A phenylalanine on a helix marked the site studied here, on a DUF2249 domain-containing protein from Betaproteobacteria. The binder was a 124-residue nanobody, numbered sequentially rather than by an antibody scheme. All structures and outcomes came from a model's predictions, and none was measured in a laboratory.

Target sequence: MNATTIDRIVVPTVPREQRHATIFARFDALAVGGAFEILNDHDPMPLYFQFDQLRAGQFTWDYLQRGPEEFLVRIGRTRAGAAAGAVENCGDDSTSGCACSGT

Starting nanobody: QVQLQQSGGGLVQAGGSLRLSCAASGRTLDTYFTGWFRQAPGKEREFVGGISWGGGSPTYADSVRGRFTISRDDAKATVYLQMNSLKPEDTAVYYCATIRTSSSGTVTPGNIIWGQGTQVTVSS

Predicted structure:
Amino acid sequence: MNATTIDRIVVPTVPREQRHATIFARFDALAVGGAFEILNDHDPMPLYFQFDQLRAGQFTWDYLQRGPEEFLVRIGRTRAGAAAGAVENCGDDSTSGCACSGT
Amino acid sequence: QVQLQQSGGGLVQAGGSLRLSCAASGRTLDTYFTGWFRQAPGKEREFVGGISWGGGSPTYADSVRGRFTISRDDAKATVYLQMNSLKPEDTAVYYCATIRTSSSGTVTPGNIIWGQGTQVTVSS
Repeated sequence: MNATTIDRIVVPTVPREQRHATIFARFDALAVGGAFEILNDHDPMPLYFQFDQLRAGQFTWDYLQRGPEEFLVRIGRTRAGAAAGAVENCGDDSTSGCACSGT
Repeated sequence: QVQLQQSGGGLVQAGGSLRLSCAASGRTLDTYFTGWFRQAPGKEREFVGGISWGGGSPTYADSVRGRFTISRDDAKATVYLQMNSLKPEDTAVYYCATIRTSSSGTVTPGNIIWGQGTQVTVSS
């Protein structure tokens, strides 16, 4: 069974000031390997740059539809942030594996 | 392949105007999006506005909406940020960034080209 179900946020239906927080909260709730979609009436590329700044190396970004009227993007999670889920605990270093989580 | 050269910054009094330029040295046929960003000392970089070749009007951050305008000149491969009614809180280093189109629709950091940054200082 899939660990997560692909889910879609229709961005224009979310109040403007809540859009980024809503999207980042949904991303942070994904398991590694999970993904969700955003559907927007204009190019959401500005959000890509926020992900690149705030979640670098942790996400994927794939346009499924590139306008002109609707933009559909799939955002996937490829690794946990600090504490988002048990890093393999690693955790920091120790272990194992986990020494791999560098800083 | 594409490189970005920024110009147009400087010192200006509050209420004044500046126009920033972001010129690509290669052809922009495969450029998909150009955005403007700024970072004030001690603060996170924030989005200012951007324009897509894929369609639609430019978009703007709320803090600059109505005061800043983005346009482009395809013949010069240049995107402009016209900044009017400048305030001291607009003081920052301004960066442009552009993204090249990928046939797969996938965007990675290797698709992003950043300009070198230009200082804008608004004195009161």

That phenylalanine, target Phe49, lay among the helical residues Met45, Pro46, Tyr48 and Asp52, with Asp43 in a nearby loop and Trp61, Asp62, Tyr63 and Arg66 in strands. Nanobody CDR1, CDR3 and framework side chains gathered around Phe49, while CDR3 paired backbone to backbone with target Trp61 and Tyr63. Each round altered the best design so far, called the parent. All substitutions were in the nanobody.

Round 1 introduced Gly54Trp/Ser104Ile. Gly54 in CDR2 had no persistent contact, and Ser104 in CDR3 only grazed target Tyr63. The result was a predicted loss, and the parent was kept. Both new side chains merely brushed the target, while nanobody Phe33 and Ala97 lost touch with target Phe49. The added hydrophobic bulk apparently found little to bury itself against.

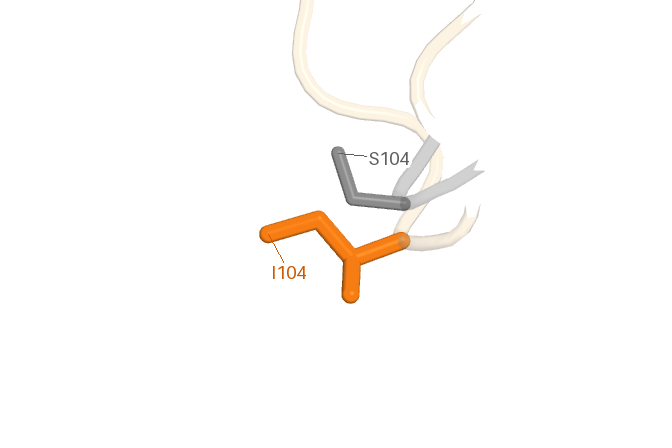
Ser104Ile, with no target residue near enough to draw; close-ups show old side chains in gray, new ones in orange and target residues in blue. The close-ups each come from a single predicted structure, whose polar contacts are dashed; the text goes by what most predictions agree on, which may be fewer bonds.

In round 2, Ser52Gly removed a CDR2 hydroxyl that hydrogen-bonded to target Asp43. The substitution was predicted to be neutral and was not adopted. Glycine made no lasting contact, so the serine's bond probably contributed little.

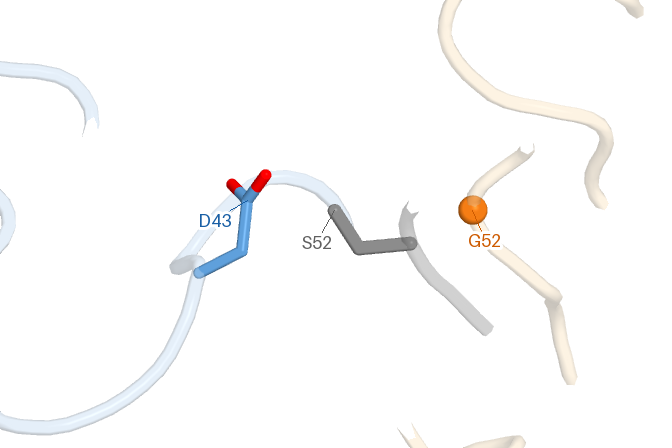
Ser52Gly beside target Asp43.

Round 3 combined Gly54Ser/Ile112Thr. Gly54 was free of the target, whereas Ile112 in CDR3 rested against target Tyr48 and Phe49. The variant came out behind in the prediction and was dropped. Ser54 found no partner, and Thr112 kept Phe49 but traded Tyr48 for a hydrogen bond to target Asp52. Elsewhere, nanobody Pro109 reached target Phe59 and Ser52 lost its bond. Giving up Tyr48 may have been the main cost.

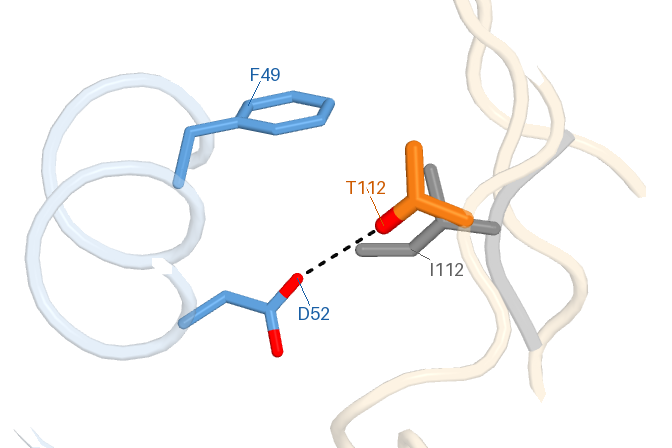
Ile112Thr with target Phe49 and Asp52, the old binder overlaid on the new pose.

Ser52Arg/Val107Ile followed in round 4. Ser52 bonded to target Asp43, and Val107 in CDR3 nestled among target Tyr48, Trp61 and Tyr63, pairing its backbone with Trp61. This was a poorer predicted binder, so the parent stood. Arg52 formed a salt bridge with Asp43 and reached target Phe71, while Ile107 kept the valine's contacts and added target Met45. These contacts did not explain the loss.

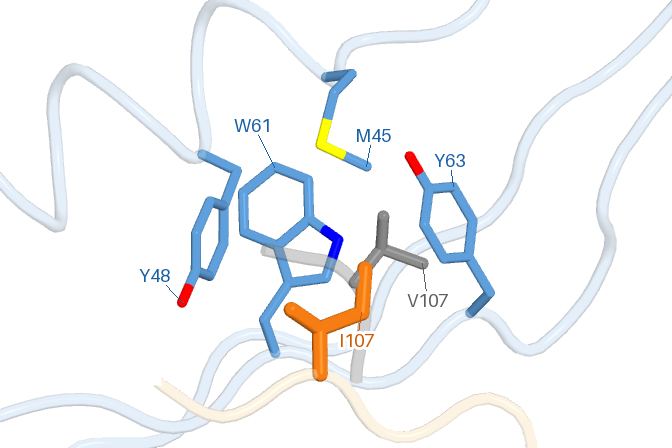
Val107Ile among target Met45, Tyr48, Trp61 and Tyr63.

Round 5 tested Phe33Tyr/Ser102Trp. Phe33 in CDR1 lay against target Met45 and Phe49, and Ser102 in CDR3 skimmed target Arg66. The modelled interaction got weaker, and the pair was discarded. Tyr33 kept the same partners, and Trp102 bonded to Arg66 through its backbone. A hydroxyl in greasy surroundings or an indole left unburied could have been responsible.

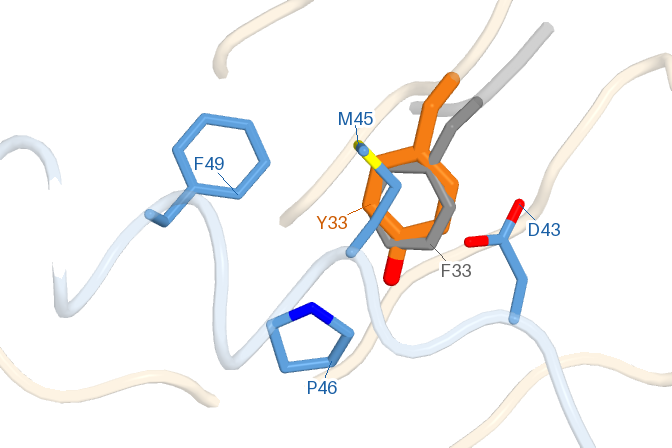
Phe33Tyr with target Asp43, Met45, Pro46 and Phe49.

In round 6, Ile99Val shortened a CDR3 side chain that contacted target Met45 and Phe49. It gave a predicted gain and became the parent. Valine retained both partners, although nanobody Phe33 and Ala97 drew away from Phe49. With no new contact to credit, one plausible reading was that the smaller side chain fitted a tight space more comfortably.

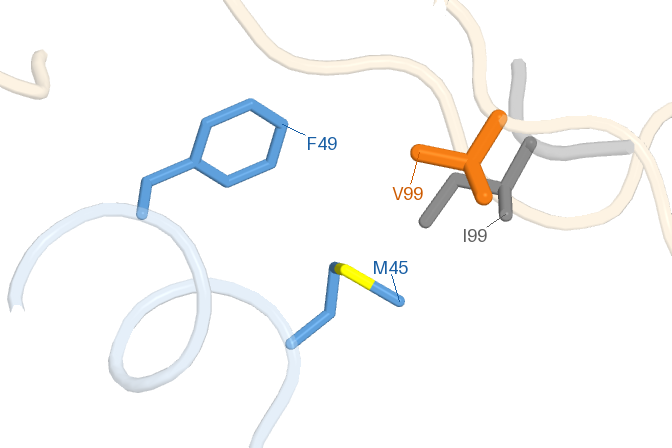
Ile99Val against target Met45 and Phe49.

Round 7 made Thr108Glu/Ile112Leu in CDR3, where Thr108 brushed target Tyr48 and Ile112 engaged both Tyr48 and Phe49. A large predicted loss followed, and neither substitution was kept. Glu108 remained peripheral, and Leu112 held only Phe49. As in round 3, position 112 had released Tyr48, though the added charge at 108 may also have mattered.

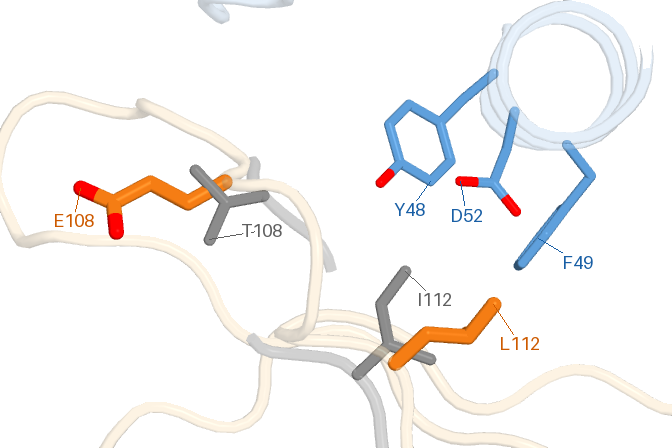
Thr108Glu/Ile112Leu near target Tyr48, Phe49 and Asp52.

Round 8 brought Thr101Ile/Ile112Asp. Thr101 in CDR3 only grazed target Arg66, and Ile112 still lay on target Tyr48 and Phe49. The variant came out ahead in the prediction and replaced the parent. The nanobody repositioned, with Ile101 lying against target Tyr63 and Arg66, and Asp112 both touching and hydrogen-bonding to Tyr48. Nanobody Phe33, Val99 and Pro109 picked up target Phe49, Tyr48 and Phe59, respectively, while Tyr32 left target Met45. The gains apparently outweighed placing Asp112 near the like-charged target Asp52, but neither substitution could be credited alone.

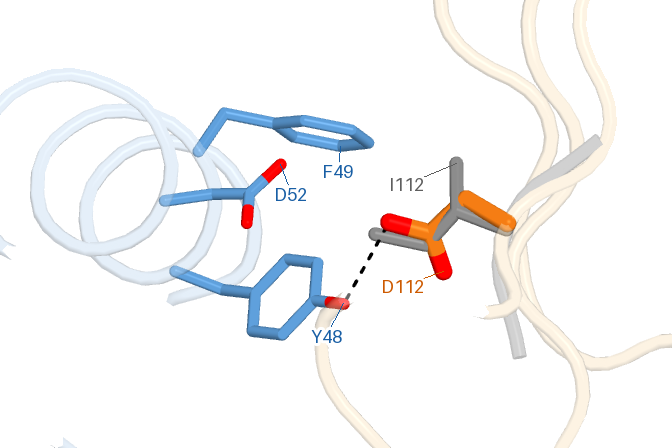
Ile112Asp with target Tyr48, Phe49 and Asp52, the old binder overlaid on the new pose.

In round 9, Tyr32Leu replaced a CDR1 ring that hydrogen-bonded to target Asp43 and lay against Asp43, Tyr63 and Arg66. It was predicted to be strongly deleterious and was rejected. Leucine held none of these contacts, and the binding orientation changed. The tyrosine's reach, flat face and hydroxyl had probably anchored this side of the interface.

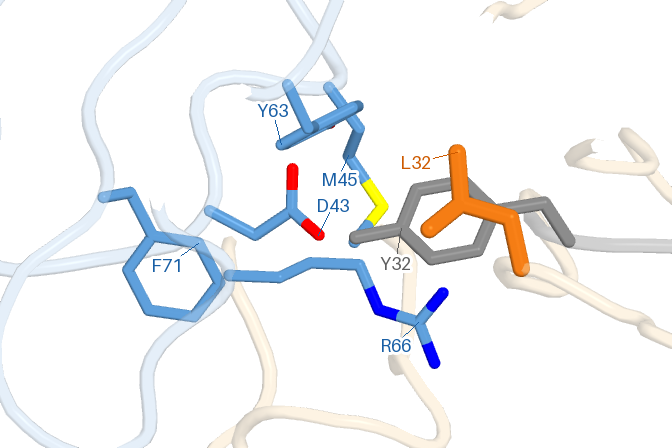
Tyr32Leu with target Asp43, Met45, Tyr63, Arg66 and Phe71.

Round 10 applied Ser103Asp/Gly105Tyr to CDR3. Ser103 skimmed target Arg66, and Gly105 shared a backbone hydrogen bond with target Tyr63. The modelled interaction got much weaker, leaving the parent in place. Asp103 found no partner. Tyr105 kept the backbone bond and leaned on Arg66, but in the altered pose nanobody Ile101 lost that arginine and Tyr32 regained target Met45. The new ring may have displaced a useful contact.

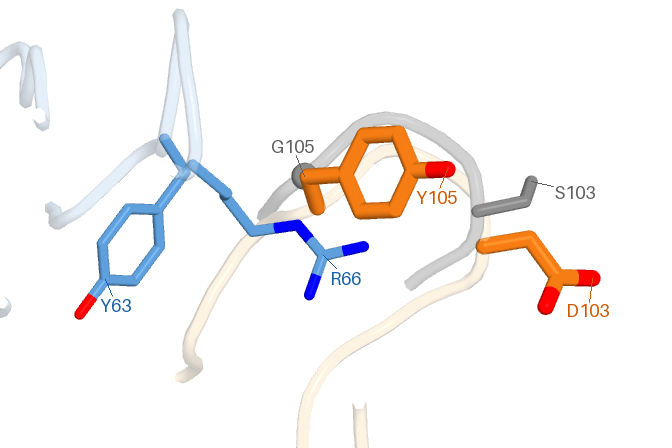
Ser103Asp/Gly105Tyr near target Tyr63 and Arg66.

Phe33Tyr/Val99Tyr was examined in round 11. Both original residues touched target Met45 and Phe49, and Val99 also met target Tyr48. The variant was a far poorer predicted binder and was set aside. The tyrosines preserved those contacts, and Tyr99 added a hydrogen bond to target Tyr63, yet the nanobody moved. Crowding at position 99 was a likely cause, consistent with valine's advantage over isoleucine.

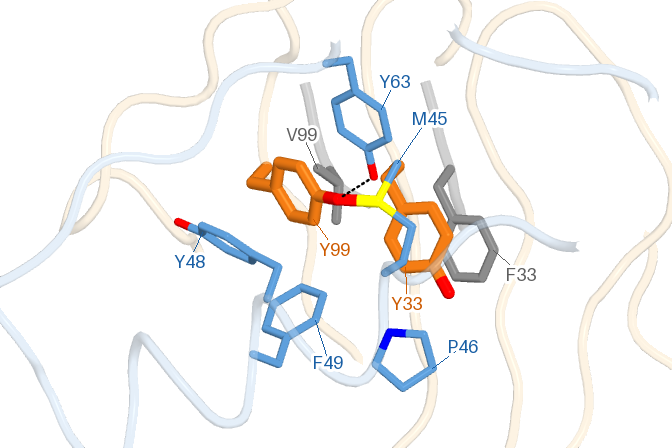
Phe33Tyr/Val99Tyr with target Met45, Pro46, Tyr48, Phe49 and Tyr63.

Round 12 introduced Ser52Asp/Gly110Phe. Ser52 by then only brushed target Asp43, and Gly110 in CDR3 lay at the fringe of target Tyr48 and Asp52. The pair fell far behind in the prediction and was not retained. The new aspartate sat close to Asp43, Phe110 engaged nothing, and the nanobody resettled, with added contacts from its Tyr32, Thr108 and Pro109. Charge repulsion, the loss of a flexible glycine, or both could have accounted for the result.

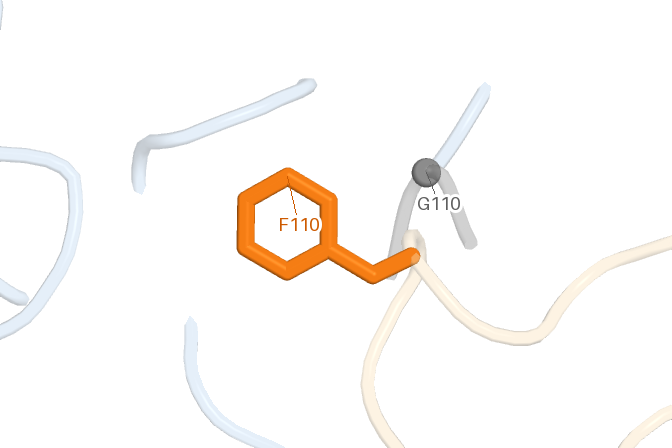
Gly110Phe, the old binder overlaid on the new pose, with no target residue near enough to draw.

In round 13, Phe33Trp/Ser52Arg altered the ring lying on target Met45 and Phe49 and the serine skirting target Asp43. The combination was predicted to be beneficial and was carried forward. Trp33 kept both partners and Arg52 extended along Asp43 to target Phe71, although nanobody Val99 lost target Tyr48. A broader ring and a long cation beside an acid both plausibly suited the site. However, Arg52 had also appeared in the predicted loss of round 4, so its value was uncertain or depended on context.

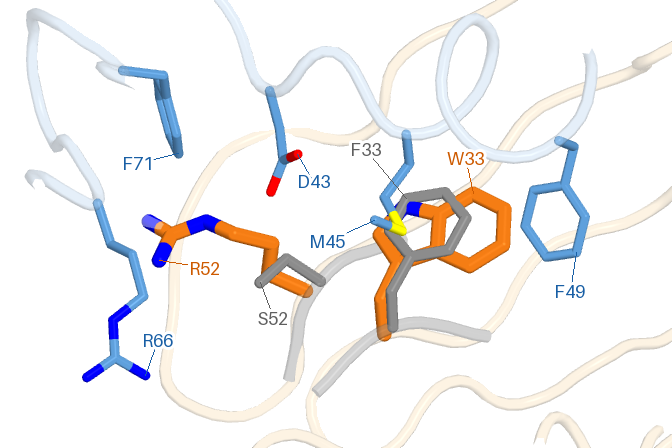
Phe33Trp/Ser52Arg with target Asp43, Met45, Phe49, Arg66 and Phe71.

Round 14 tested Tyr32Phe/Arg52Asn. Tyr32 bonded to target Asp43 and contacted Tyr63 and Arg66, while Arg52 spanned target Asp43 and Phe71. The outcome was a predicted loss, and the parent remained. Phe32 kept Tyr63 and Arg66 and gained target Met45, but lost Asp43. Asn52 bonded to Asp43 without reaching Phe71, and nanobody Asp112 gained target Phe49. The asparagine's bond apparently could not make up for the missing hydroxyl and shorter reach.

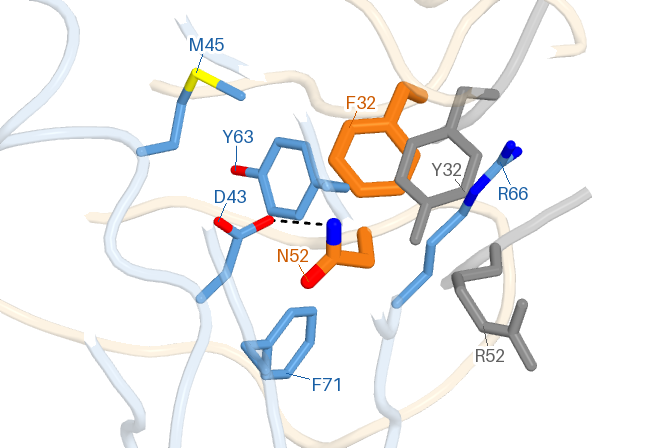
Tyr32Phe/Arg52Asn with target Asp43, Met45, Tyr63, Arg66 and Phe71.

In round 15, Val99Trp enlarged the side chain facing target Met45 and Phe49. The modelled interaction became far weaker, and valine was kept. Trp99 touched only target Tyr48, while nanobody Asp112 lost Tyr48 and framework Trp114 lost Phe49. New contacts from nanobody Phe47 and Thr59 did not compensate. The indole was probably too large for the space and disturbed its neighbours.

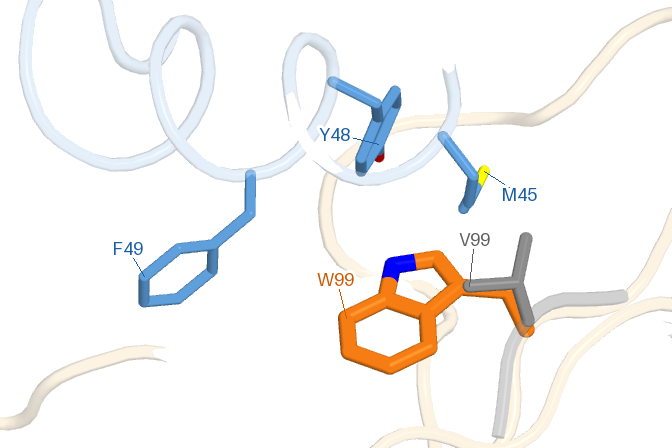
Val99Trp near target Met45, Tyr48 and Phe49.

Round 16 made Gly105Pro/Thr108Ile. Gly105 paired with the backbone of target Tyr63, and Thr108 grazed target Tyr48. This was a much poorer predicted binder and was not adopted. Pro105 kept the pairing and rested on Tyr63, and Ile108 bonded to Tyr48 through its backbone. Despite further new contacts, nanobody Arg52 no longer lay against target Asp43, nor Ile101 against target Arg66. Both replacements of Gly105 had thus accompanied loss of that Ile101 contact, hinting that the loop needed glycine's small size or flexibility.

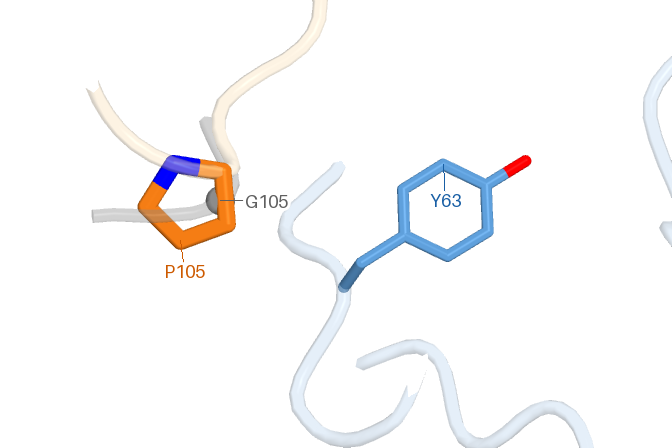
Gly105Pro beside target Tyr63.

The best design was therefore that of round 13, carrying Phe33Trp/Ser52Arg/Ile99Val/Thr101Ile/Ile112Asp. It was a far better predicted binder than the starting nanobody, and its interface was modelled with confidence.

Final nanobody: QVQLQQSGGGLVQAGGSLRLSCAASGRTLDTYWTGWFRQAPGKEREFVGGIRWGGGSPTYADSVRGRFTISRDDAKATVYLQMNSLKPEDTAVYYCATVRISSSGTVTPGNDIWGQGTQVTVSS

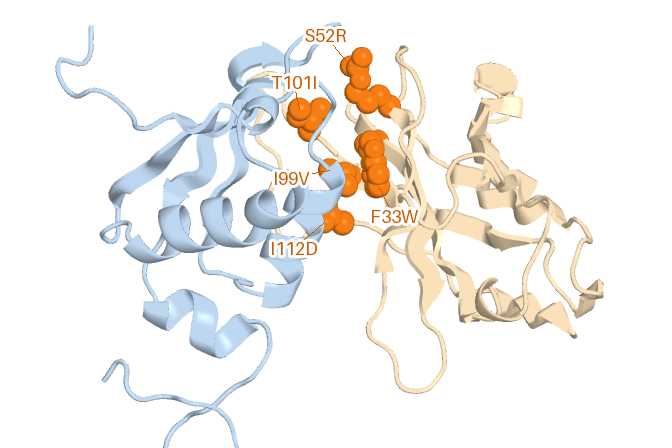
The final complex, with the target in pale blue, the nanobody in pale orange and the side chains that differ from the start as orange spheres.

Overall, the predictions favored a close hydrophobic fit around target Met45 and Phe49, with an aromatic residue at nanobody position 33, a small valine at 99, and framework Phe37 and Trp114 alongside. They favored tyrosine at 32 to join target Asp43, Tyr63 and Arg66. The target's strands were met by Gly105 and Val107 through backbone pairing, and by Ile101 through its side chain. At 112, the preferred residues kept hold of target Tyr48, whether by hydrophobic contact or a hydrogen bond, and position 52 accepted a long cation beside target Asp43. Support for Trp33, Arg52, Ile101 and Asp112 came only from paired substitutions. The predictions argued most directly against bulk at 99 and loss of the ring at 32. More tentatively, they disfavored replacing Gly105, placing an acid at 52, and adding large hydrophobic side chains at loop positions that scarcely reached the target.